Supplementary Note: Residue-level changes in a two-helix minibinder directed at the regulatory protein RecX

The target is the regulatory protein RecX from Gammaproteobacteria, shown here as a sequence that may be one domain of it.

Target sequence: MNESGSTSSISAADVRRAAMDLLARREHAAGELRRKLNARFRDASELVEIGVQRLTQEGLQSDVRLAEAFVNSRIGKGHGPLKVRKELQQREVSPEIISCAIAHAHVEWTELAASVLEKRFGDAAQGGKAFDARERGRRSRFLQQRGFTFEQISEVL

Starting binder, 90 residues: EEEEEKEEKAKKLLKEIRILRKMLRPLQQKLYQVEEEAEEEEEKGEPSEEEKEIIPIILEFLQALLEIIVTLEFELESMDDDDDDDDDDQ

This is the structural model for those sequences.
Amino acid sequence: MNESGSTSSISAADVRRAAMDLLARREHAAGELRRKLNARFRDASELVEIGVQRLTQEGLQSDVRLAEAFVNSRIGKGHGPLKVRKELQQREVSPEIISCAIAHAHVEWTELAASVLEKRFGDAAQGGKAFDARERGRRSRFLQQRGFTFEQISEVL
Amino acid sequence: EEEEEKEEKAKKLLKEIRILRKMLRPLQQKLYQVEEEAEEEEEKGEPSEEEKEIIPIILEFLQALLEIIVTLEFELESMDDDDDDDDDDQ
Repeated sequence: MNESGSTSSISAADVRRAAMDLLARREHAAGELRRKLNARFRDASELVEIGVQRLTQEGLQSDVRLAEAFVNSRIGKGHGPLKVRKELQQREVSPEIISCAIAHAHVEWTELAASVLEKRFGDAAQGGKAFDARERGRRSRFLQQRGFTFEQISEVL
Repeated sequence: EEEEEKEEKAKKLLKEIRILRKMLRPLQQKLYQVEEEAEEEEEKGEPSEEEKEIIPIILEFLQALLEIIVTLEFELESMDDDDDDDDDDQ
């Protein structure tokens, strides 16, 4: 017998199914997931909070997983730690989780900066080459745009 | 040629993501089924130990799929990152 639709009674199962459908389509930070579920289930904010906490405990939602996958993807593209941190903050990942994810990637940031510089300009690894101020500024701005710190840039220029 | 190579990688990633998303749905349905069975047995005062053992296994499969999917989604997203102020300077 089909129980079609008491739509006036929101259950924990309703919230769970909606949340898992959202997560199946793409990863969400916990804050984003809560906002979407609260908009859909306006009178059930307690159930939404409990449901999101349960999903996090089960590993079906994870800010840690989101941050670690993001970091690894962007390191592969030659992005430095400042750009990675900024973009994860925009995704509502906490500073503590961002810092842990960056640390766990075990990146030699100056080596990454040197590799990125070599790919772009073709001569960064030679050491001892003199650049005029205009060229050094150009290379510095490039690495800054990639999100490397001033310390990291100074070690490769 | 770089644009063509980029499009080919994006199509491959989209295909892989679609396959993995299709795998999520039957696992989600099985999870719901086992959870409902465990709740019904507990309401009757019956043992639900088999269901309680199965749920963590389903969760592990879902977690593994989600790990792969998230990785591929960020890889796809990064292909729109154009690195690009140097290409625009000249």

Every structure described here, and every verdict on binding, comes from computational prediction and not from measurement, so whether any of these designs binds in reality is unknown.

The first round makes three mutations in the starting binder: Q to I at position 28, D to S at position 81 and D to Q at position 86. Q28, in helix 1, packs against target M20 and hydrogen-bonds to its backbone. D81, near the end of helix 2, has no steady contact, and D86, in the C-terminal loop, only just reaches target R120. It is this triple mutation whose consequences for predicted binding are reported here: binding improves. I28 keeps the packing on M20 without the hydrogen bond, the backbone of S81 hydrogen-bonds to target K77, and Q86 has no steady contact. Binder L24 loses its packing on target A24. A greasy side chain probably suits M20 better than an amide does, although the three changes are not separated. All three are carried into the working design.

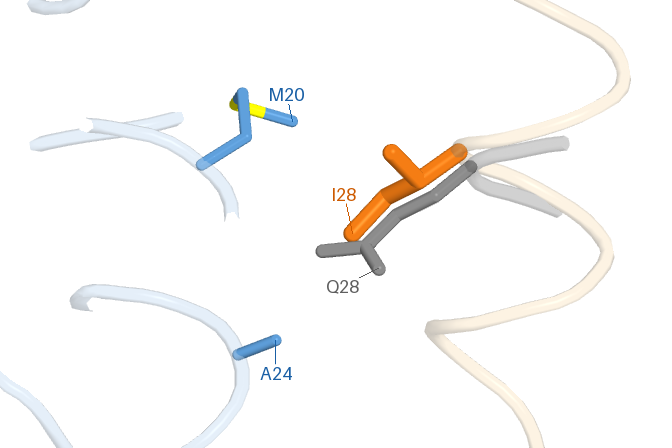
Close-up of Q28I, with the old side chain in gray, the new one in orange and target residues M20 and A24 in blue. Dashes in these pictures mark polar contacts in a single prediction; only those that persist from model to model count as bonds in the text.

The next round combines Y to F at position 32 with E to D at position 73. Y32, in helix 1, packs on target R17 and M20; E73, in helix 2, makes only marginal contact with target E27. For the binder carrying Y32F and E73D, the association with the target is predicted to be on par with the working design, which stays as it was. F32 packs on R16, R17 and M20, while D73 touches nothing steadily. Elsewhere, L24 regains A24, and binder R21 loses a hydrogen bond to the backbone of A24 and its packing on target R25. The aromatic ring probably does most of the work at position 32, since no hydrogen bond is predicted for the tyrosine.

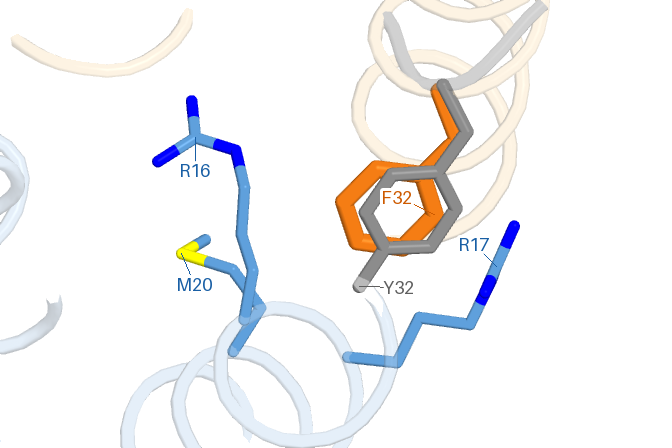
Close-up of Y32F beside target residues R16, R17 and M20.

Three mutations follow: L to K at position 66, E to A at position 67 and D to A at position 84. In helix 2, L66 packs on target L60 and R65, and E67 packs on R65. D84, in the loop, forms a salt bridge with target K119, and its backbone hydrogen-bonds to target R146. With the three together, the predicted affinity of the binder for the target stays where it was, and the working design is kept. K66 still packs on L60 and R65 and hydrogen-bonds to the backbone of target L23, but its positive charge sits close to that of R65. A67 grazes R65, A84 has no steady contact, and binder D82 picks up a salt bridge with K77. Gains and losses may simply offset each other.

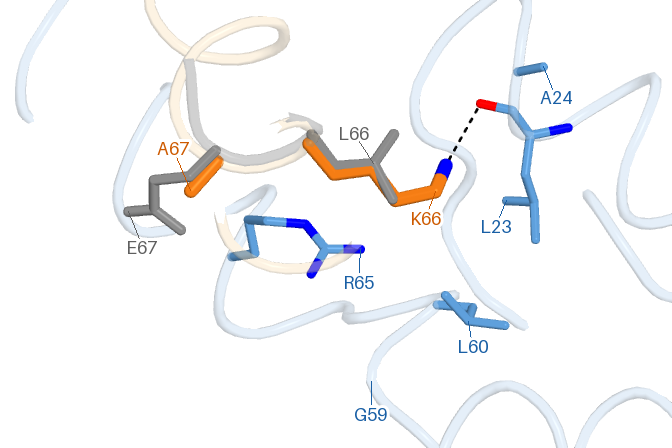
Close-up of L66K and E67A, with target residues L23, A24, G59, L60 and R65.

Y to F at position 32 is tried again, now with L to I at position 59. Y32 packs on R17 and M20 as before, and L59, in helix 2, packs on target E58 and L60. Entry for Y32F with L59I: relative to the working design, predicted binding persists unchanged, and neither mutation is taken up. F32 again reaches R16 as well as R17 and M20, I59 packs on the same two residues as leucine did, and L24 regains A24. Leucine and isoleucine are similar in size and greasiness, which would explain why the exchange costs nothing.

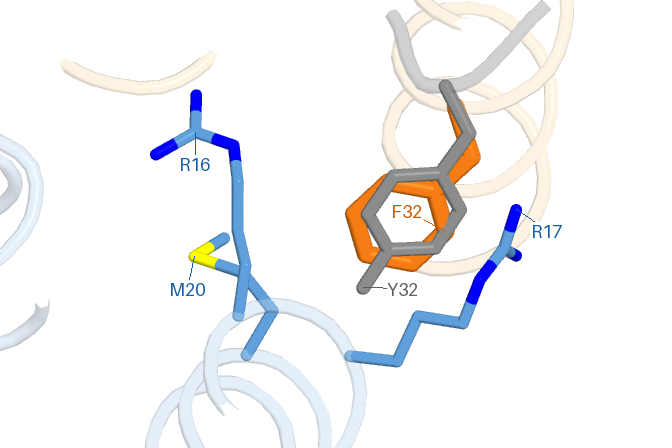
Close-up of Y32F in the round with L59I, with target residues R16, R17 and M20.

Three helix 1 positions change next: R to Q at position 25, Y to F at position 32 and E to M at position 35. Binder R25 forms a salt bridge with target D21 but lies close to the like charge of target R25. Y32 packs on R17 and M20. E35 forms salt bridges with target R16 and R54, with the like charge of E58 nearby. Our calculations indicate that this combination disfavors complex formation with the target, and the working design stands. Q25 has no steady contact, M35 packs only on E58, F32 touches R16 and M20, and L59 loses L60. The missing salt bridges are a plausible cause, because Y32F was neutral in both earlier rounds, but R25Q and E35M are not told apart.

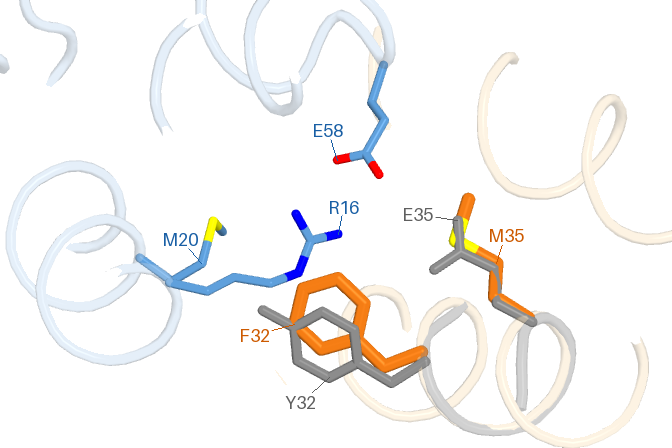
Close-up of Y32F and E35M, with the old binder laid onto the new pose and target residues R16, M20 and E58 drawn.

The following round pairs R to P at position 21 with Q to R at position 63. R21, in helix 1, hydrogen-bonds to the backbone of target L23 and A24 and packs on target R25 and R26. Q63, in helix 2, hydrogen-bonds to the backbone of E58 and packs on G59. Applied to the working design, the pair strongly disfavors binding in the prediction, and it is dropped. P21 makes no steady contact, R63 only grazes E58, and the binder shifts on the target, with I28 leaving M20 and binder R25 leaving D21. Proline is a poor fit within a helix, so it may be the main disturbance, though R63 cannot be excluded.

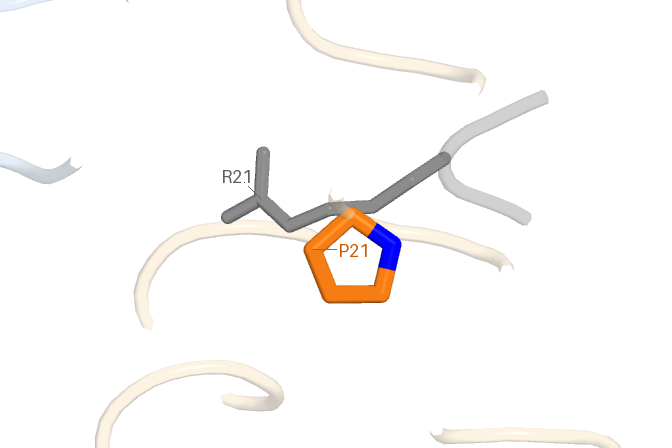
Close-up of R21P, with the old binder laid onto the new pose and no target residue close enough to be drawn.

Three more helix 1 mutations come together: R to I at position 21, R to H at position 25 and I to Y at position 28. R21 holds the L23 and A24 backbone and packs on R25 and R26, binder R25 pairs with D21, and I28 packs on M20. It is this set whose consequences for predicted binding are reported here: binding worsens by a wide margin, and the working design is retained. The model cannot place the new side chains with confidence, so there are no new contacts to interpret. Losing two positive charges and adding bulk at position 28 may both contribute.

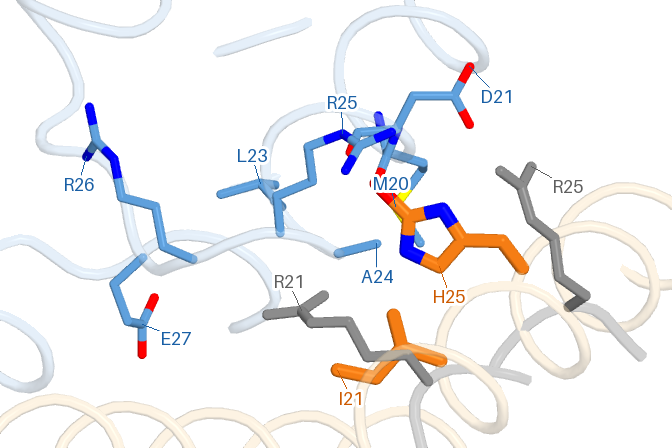
Close-up of R21I and R25H, with target residues M20, D21, L23, A24, R25, R26 and E27.

The next round returns position 28 from I to Q and changes K to Q at position 44. I28 packs on M20, whereas K44, late in helix 1, has no steady contact. For the binder carrying I28Q and K44Q, the association is predicted to be disfavored relative to the working design, which keeps I28 and K44. Q28 recovers its hydrogen bond to the M20 backbone and still packs there, L24 regains A24, and Q44 touches nothing. Since position 44 is away from the target, the likelier cause is the polar side chain at position 28, in keeping with the first round.

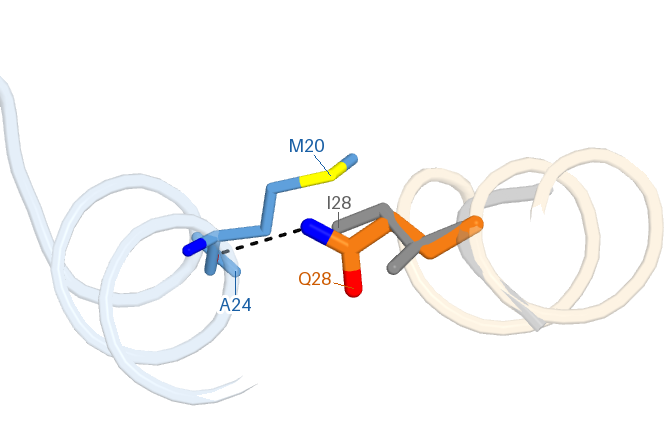
Close-up of I28Q, with target residues M20 and A24.

Two acidic residues of helix 2 are replaced next: E to F at position 67 and E to R at position 77. E67 packs on R65, and E77 forms salt bridges with target R74 and R91. With both mutations, the predicted affinity of the binder for the target falls steeply, and neither is adopted. F67 only brushes R65, R77 packs on N72, and the pose shifts; Y32 loses M20, V70 loses A69 and S78 loses K77. Placing a positive charge where a negative one faced two arginines is a probable cause, although F67 changes at the same time.

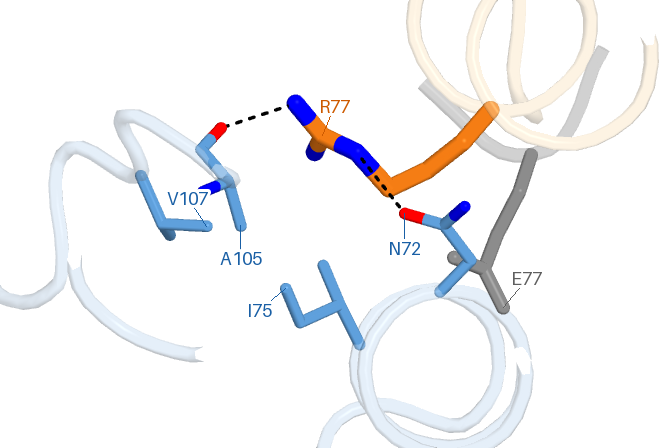
Close-up of E77R, with the old binder laid onto the new pose and target residues N72, I75, A105 and V107 drawn.

Another triple follows: R to M at position 25, I to R at position 28 and L to H at position 59. Binder R25 pairs with D21, I28 packs on M20, and L59 packs on E58 and L60. Entry for R25M, I28R and L59H: relative to the working design, predicted binding deteriorates sharply, and the set is discarded. R28 forms a salt bridge with E58 and packs on it and L60, but lies near the like charge of R16. M25 hardly meets M20, and H59 has no steady contact. Q63 and E73 gain contacts, while R21 and Y32 lose some. The new salt bridge evidently does not make up for the losses, and the contacts do not single out one culprit.

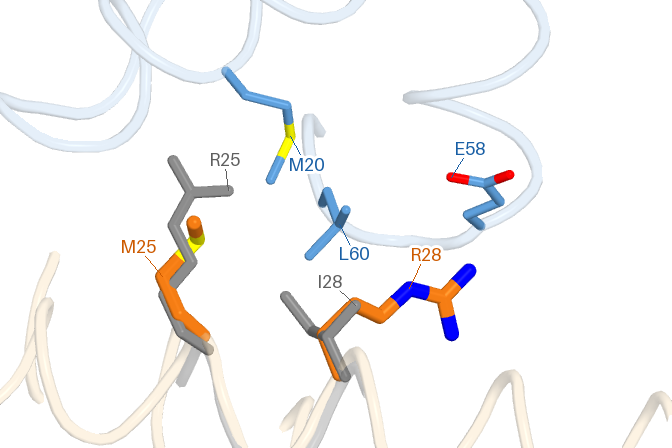
Close-up of I28R and R25M, with the old binder laid onto the new pose and target residues M20, E58 and L60 drawn.

The C-terminal loop is changed next, with D to S at positions 84 and 87. D84 forms a salt bridge with K119, and its backbone hydrogen-bonds to R146; D87 forms a salt bridge with R120. Our calculations indicate that D84S with D87S is neutral toward complex formation with the target, and the aspartates stay in the working design. Neither serine has a steady contact. These loop salt bridges probably contribute little, perhaps because the acidic tail has many similar charges to offer.

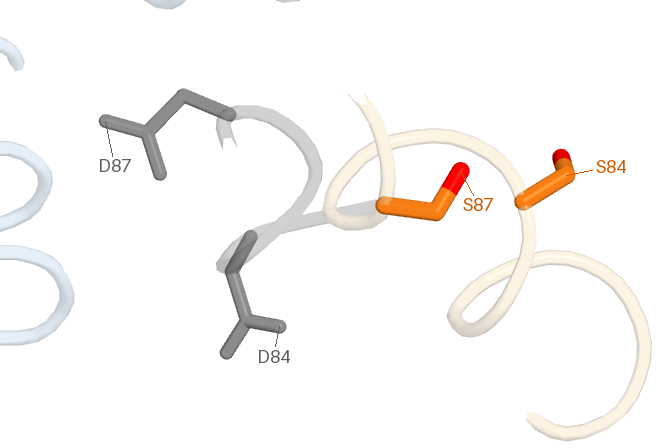
Close-up of D84S and D87S, with the old binder laid onto the new pose and no target residue close enough to be drawn.

The following round makes R to Q at position 21 and L to M at position 62. R21 hydrogen-bonds to the backbone of L23 and A24 and packs on target R25 and R26; L62, in helix 2, packs on L60. Applied to the working design, the pair favors binding in the prediction, and both mutations are carried forward. Q21 hydrogen-bonds to the backbone of target R25, M62 still packs on L60, and L24 regains A24. Removing a positive charge beside target R25 and R26 may relieve repulsion, but the share due to M62 is not known.

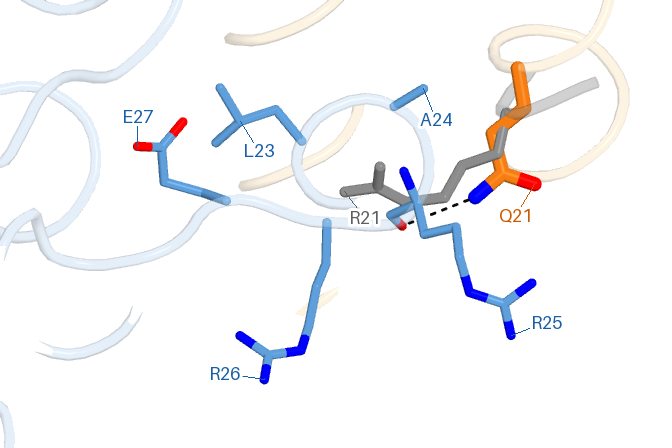
Close-up of R21Q, with target residues L23, A24, R25, R26 and E27.

Position 21 now goes back from Q to R, together with Y to F at position 32 and S to M at position 78. Q21 hydrogen-bonds to the backbone of target R25, Y32 packs on R17 and M20, and S78, in helix 2, packs on K77. It is this triple whose consequences for predicted binding are reported here: binding worsens, and the working design keeps Q21, Y32 and S78. R21 has more contacts than glutamine, with hydrogen bonds to the backbone of L23, A24 and R25 and packing on A24, R25 and R26. F32 adds R16, and M78 stays on K77. The restored charge near target arginines is one likely reason; M78 is another candidate.

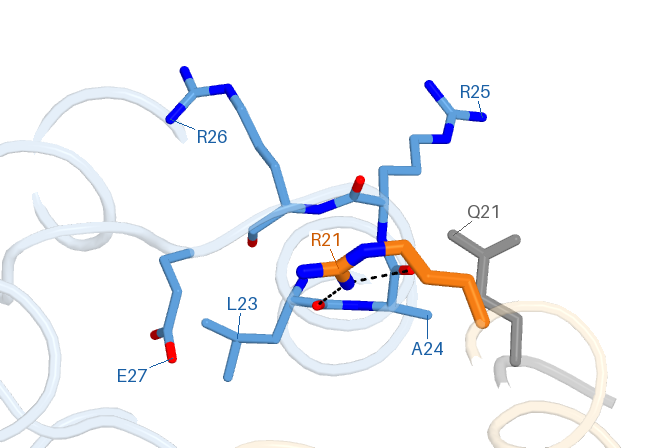
Close-up of Q21R, with target residues L23, A24, R25, R26 and E27.

S to M at position 78 appears again, this time with I to M at position 28. I28 packs on M20, and S78 packs on K77. For the binder carrying I28M and S78M, the association is predicted to be disfavored relative to the working design, which is unchanged. M28 packs on M20 and A24, and M78 spreads over R74, K77 and H79, while L66 loses R65. The added contacts do not explain the loss. One possibility is that a flexible methionine is a poor exchange at either site.

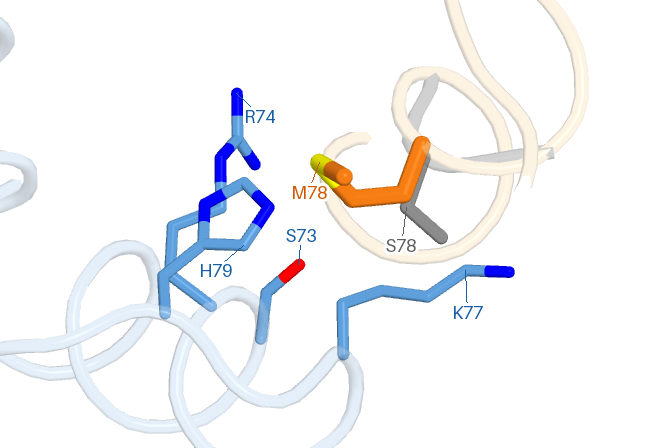
Close-up of S78M, with target residues S73, R74, K77 and H79.

The next three mutations are Q to L at position 21, F to M at position 74 and D to Q at position 87. Q21 hydrogen-bonds to the backbone of target R25. F74, in helix 2, packs on target L66, A69 and F70, and its backbone hydrogen-bonds to S73. D87 packs on R120 and forms a salt bridge with it. With these three, the predicted affinity of the binder for the target falls by a large amount, and none is kept. The new side chains have no dependable placement, so their contacts cannot be read. Loss of the aromatic ring from a greasy patch is a reasonable suspect, as is loss of the polar group at position 21.

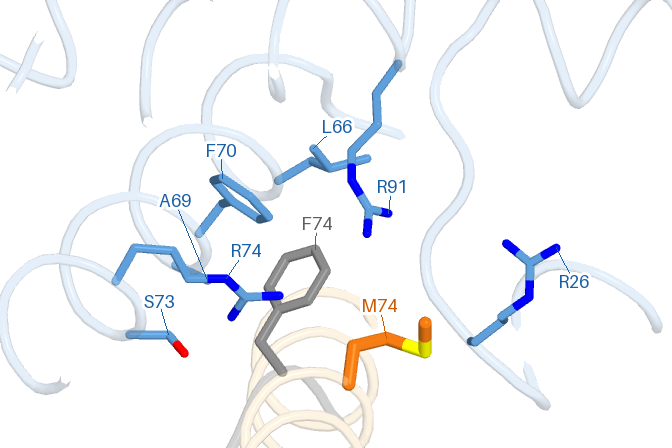
Close-up of F74M, with the variant laid onto the earlier design's pose and target residues R26, L66, A69, F70, S73, R74 and R91 drawn.

Two loop mutations follow, D to V at position 87 and Q to E at position 90. D87 packs on and pairs with R120, while Q90, the last residue, has no steady contact. Entry for D87V with Q90E: relative to the working design, predicted binding persists unchanged, and the loop is left alone. V87 packs on target Q145 instead, and E90 still touches nothing. As with D87S, losing this salt bridge appears to cost little.

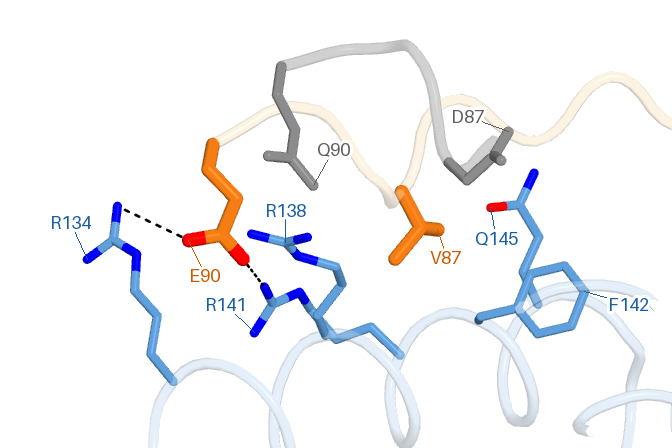
Close-up of D87V and Q90E, with the old binder laid onto the new pose and target residues R134, R138, R141, F142 and Q145 drawn.

Y to F at position 32 returns, accompanied by D to A at position 88. Y32 packs on R17 and M20, and D88, in the loop, has no steady contact. Our calculations indicate that the pair is neutral toward complex formation with the target, and the working design keeps Y32 and D88. F32 packs on R16, R17 and M20, and A88 just reaches R120. Again the ring seems to suffice without the hydroxyl.

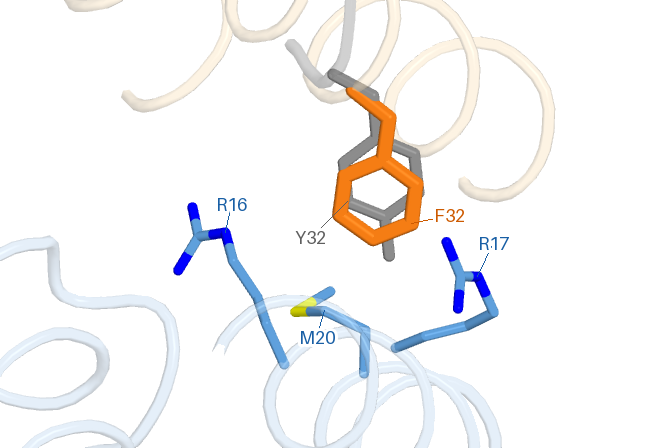
Close-up of Y32F in the round with D88A, with target residues R16, R17 and M20.

Another round changes I to F at position 28, F to K at position 74 and E to D at position 77. I28 packs on M20; F74 packs on L66, A69 and F70, with its backbone hydrogen-bonded to S73; E77 pairs with R74 and R91. Applied to the working design, the triple disfavors binding in the prediction, and it is not adopted. F28 gains contacts with L23, A24 and L60 besides M20, but the pose shifts. K74 leaves the greasy patch for N72 and a salt bridge with E68, and D77 gives up both arginines for N72 and S73. A charged lysine is a poor replacement for phenylalanine on a nonpolar surface, and the shorter aspartate may not reach the arginines; the round does not weigh one against the other.

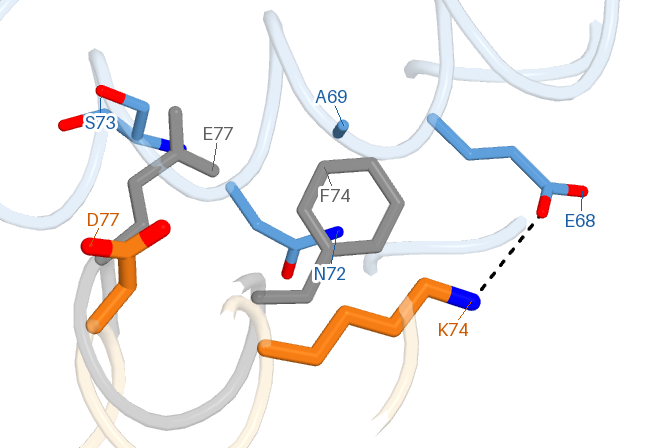
Close-up of F74K and E77D, with the old binder laid onto the new pose and target residues E68, A69, N72 and S73 drawn.

The best design overall is therefore the working design left by the R21Q and L62M round, which also carries Q28I, D81S and D86Q. It is predicted to bind better than the starting binder.

Final binder: EEEEEKEEKAKKLLKEIRILQKMLRPLIQKLYQVEEEAEEEEEKGEPSEEEKEIIPIILEFMQALLEIIVTLEFELESMDSDDDDQDDDQ

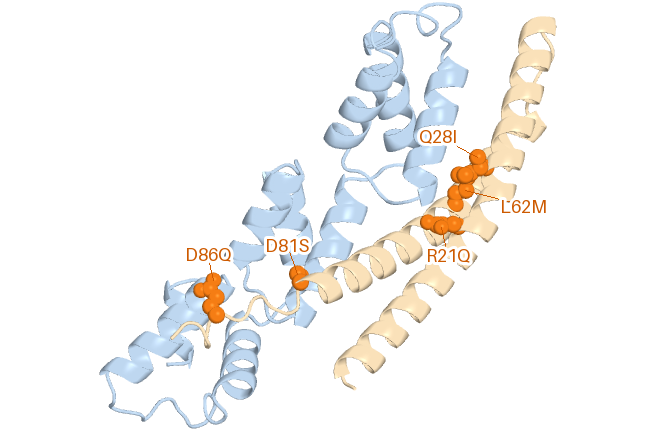
The whole final complex, with the target in pale blue, the binder in pale orange and the side chains that differ from the start as orange spheres.

Taken together, the predictions favor a binder that sets greasy side chains against the target's nonpolar patches and acidic ones against its arginines. Position 28 favors isoleucine on M20: glutamine loses in a round whose other mutation lies away from the target, and methionine, phenylalanine, tyrosine and arginine all appear in losing combinations. Position 32 needs an aromatic ring as far as tested, with tyrosine and phenylalanine equivalent. Position 59 accepts leucine or isoleucine over E58 and L60, while histidine appears only in a losing round. Position 74 favors phenylalanine on L66, A69 and F70, since methionine and lysine both fall in losing sets. Glutamate is favored at position 35, facing R16 and R54, and at position 77, facing R74 and R91, though no replacement there was tested alone. At position 21, glutamine is favored over arginine, with some doubt because other mutations came along each time; proline, isoleucine and leucine all sit in heavily losing rounds. Arginine at position 25 is best left alone, although its salt bridge with D21 is absent from the final model. Serine at position 78 is likewise safer than methionine. The loop aspartates at positions 84 and 87 tolerate replacement, so they are a poor place to look for gains. What the predictions advise against is positive charge facing the target's arginines, proline within helix 1, polar or charged groups on the nonpolar patches, and the assumption that more contacts mean tighter binding.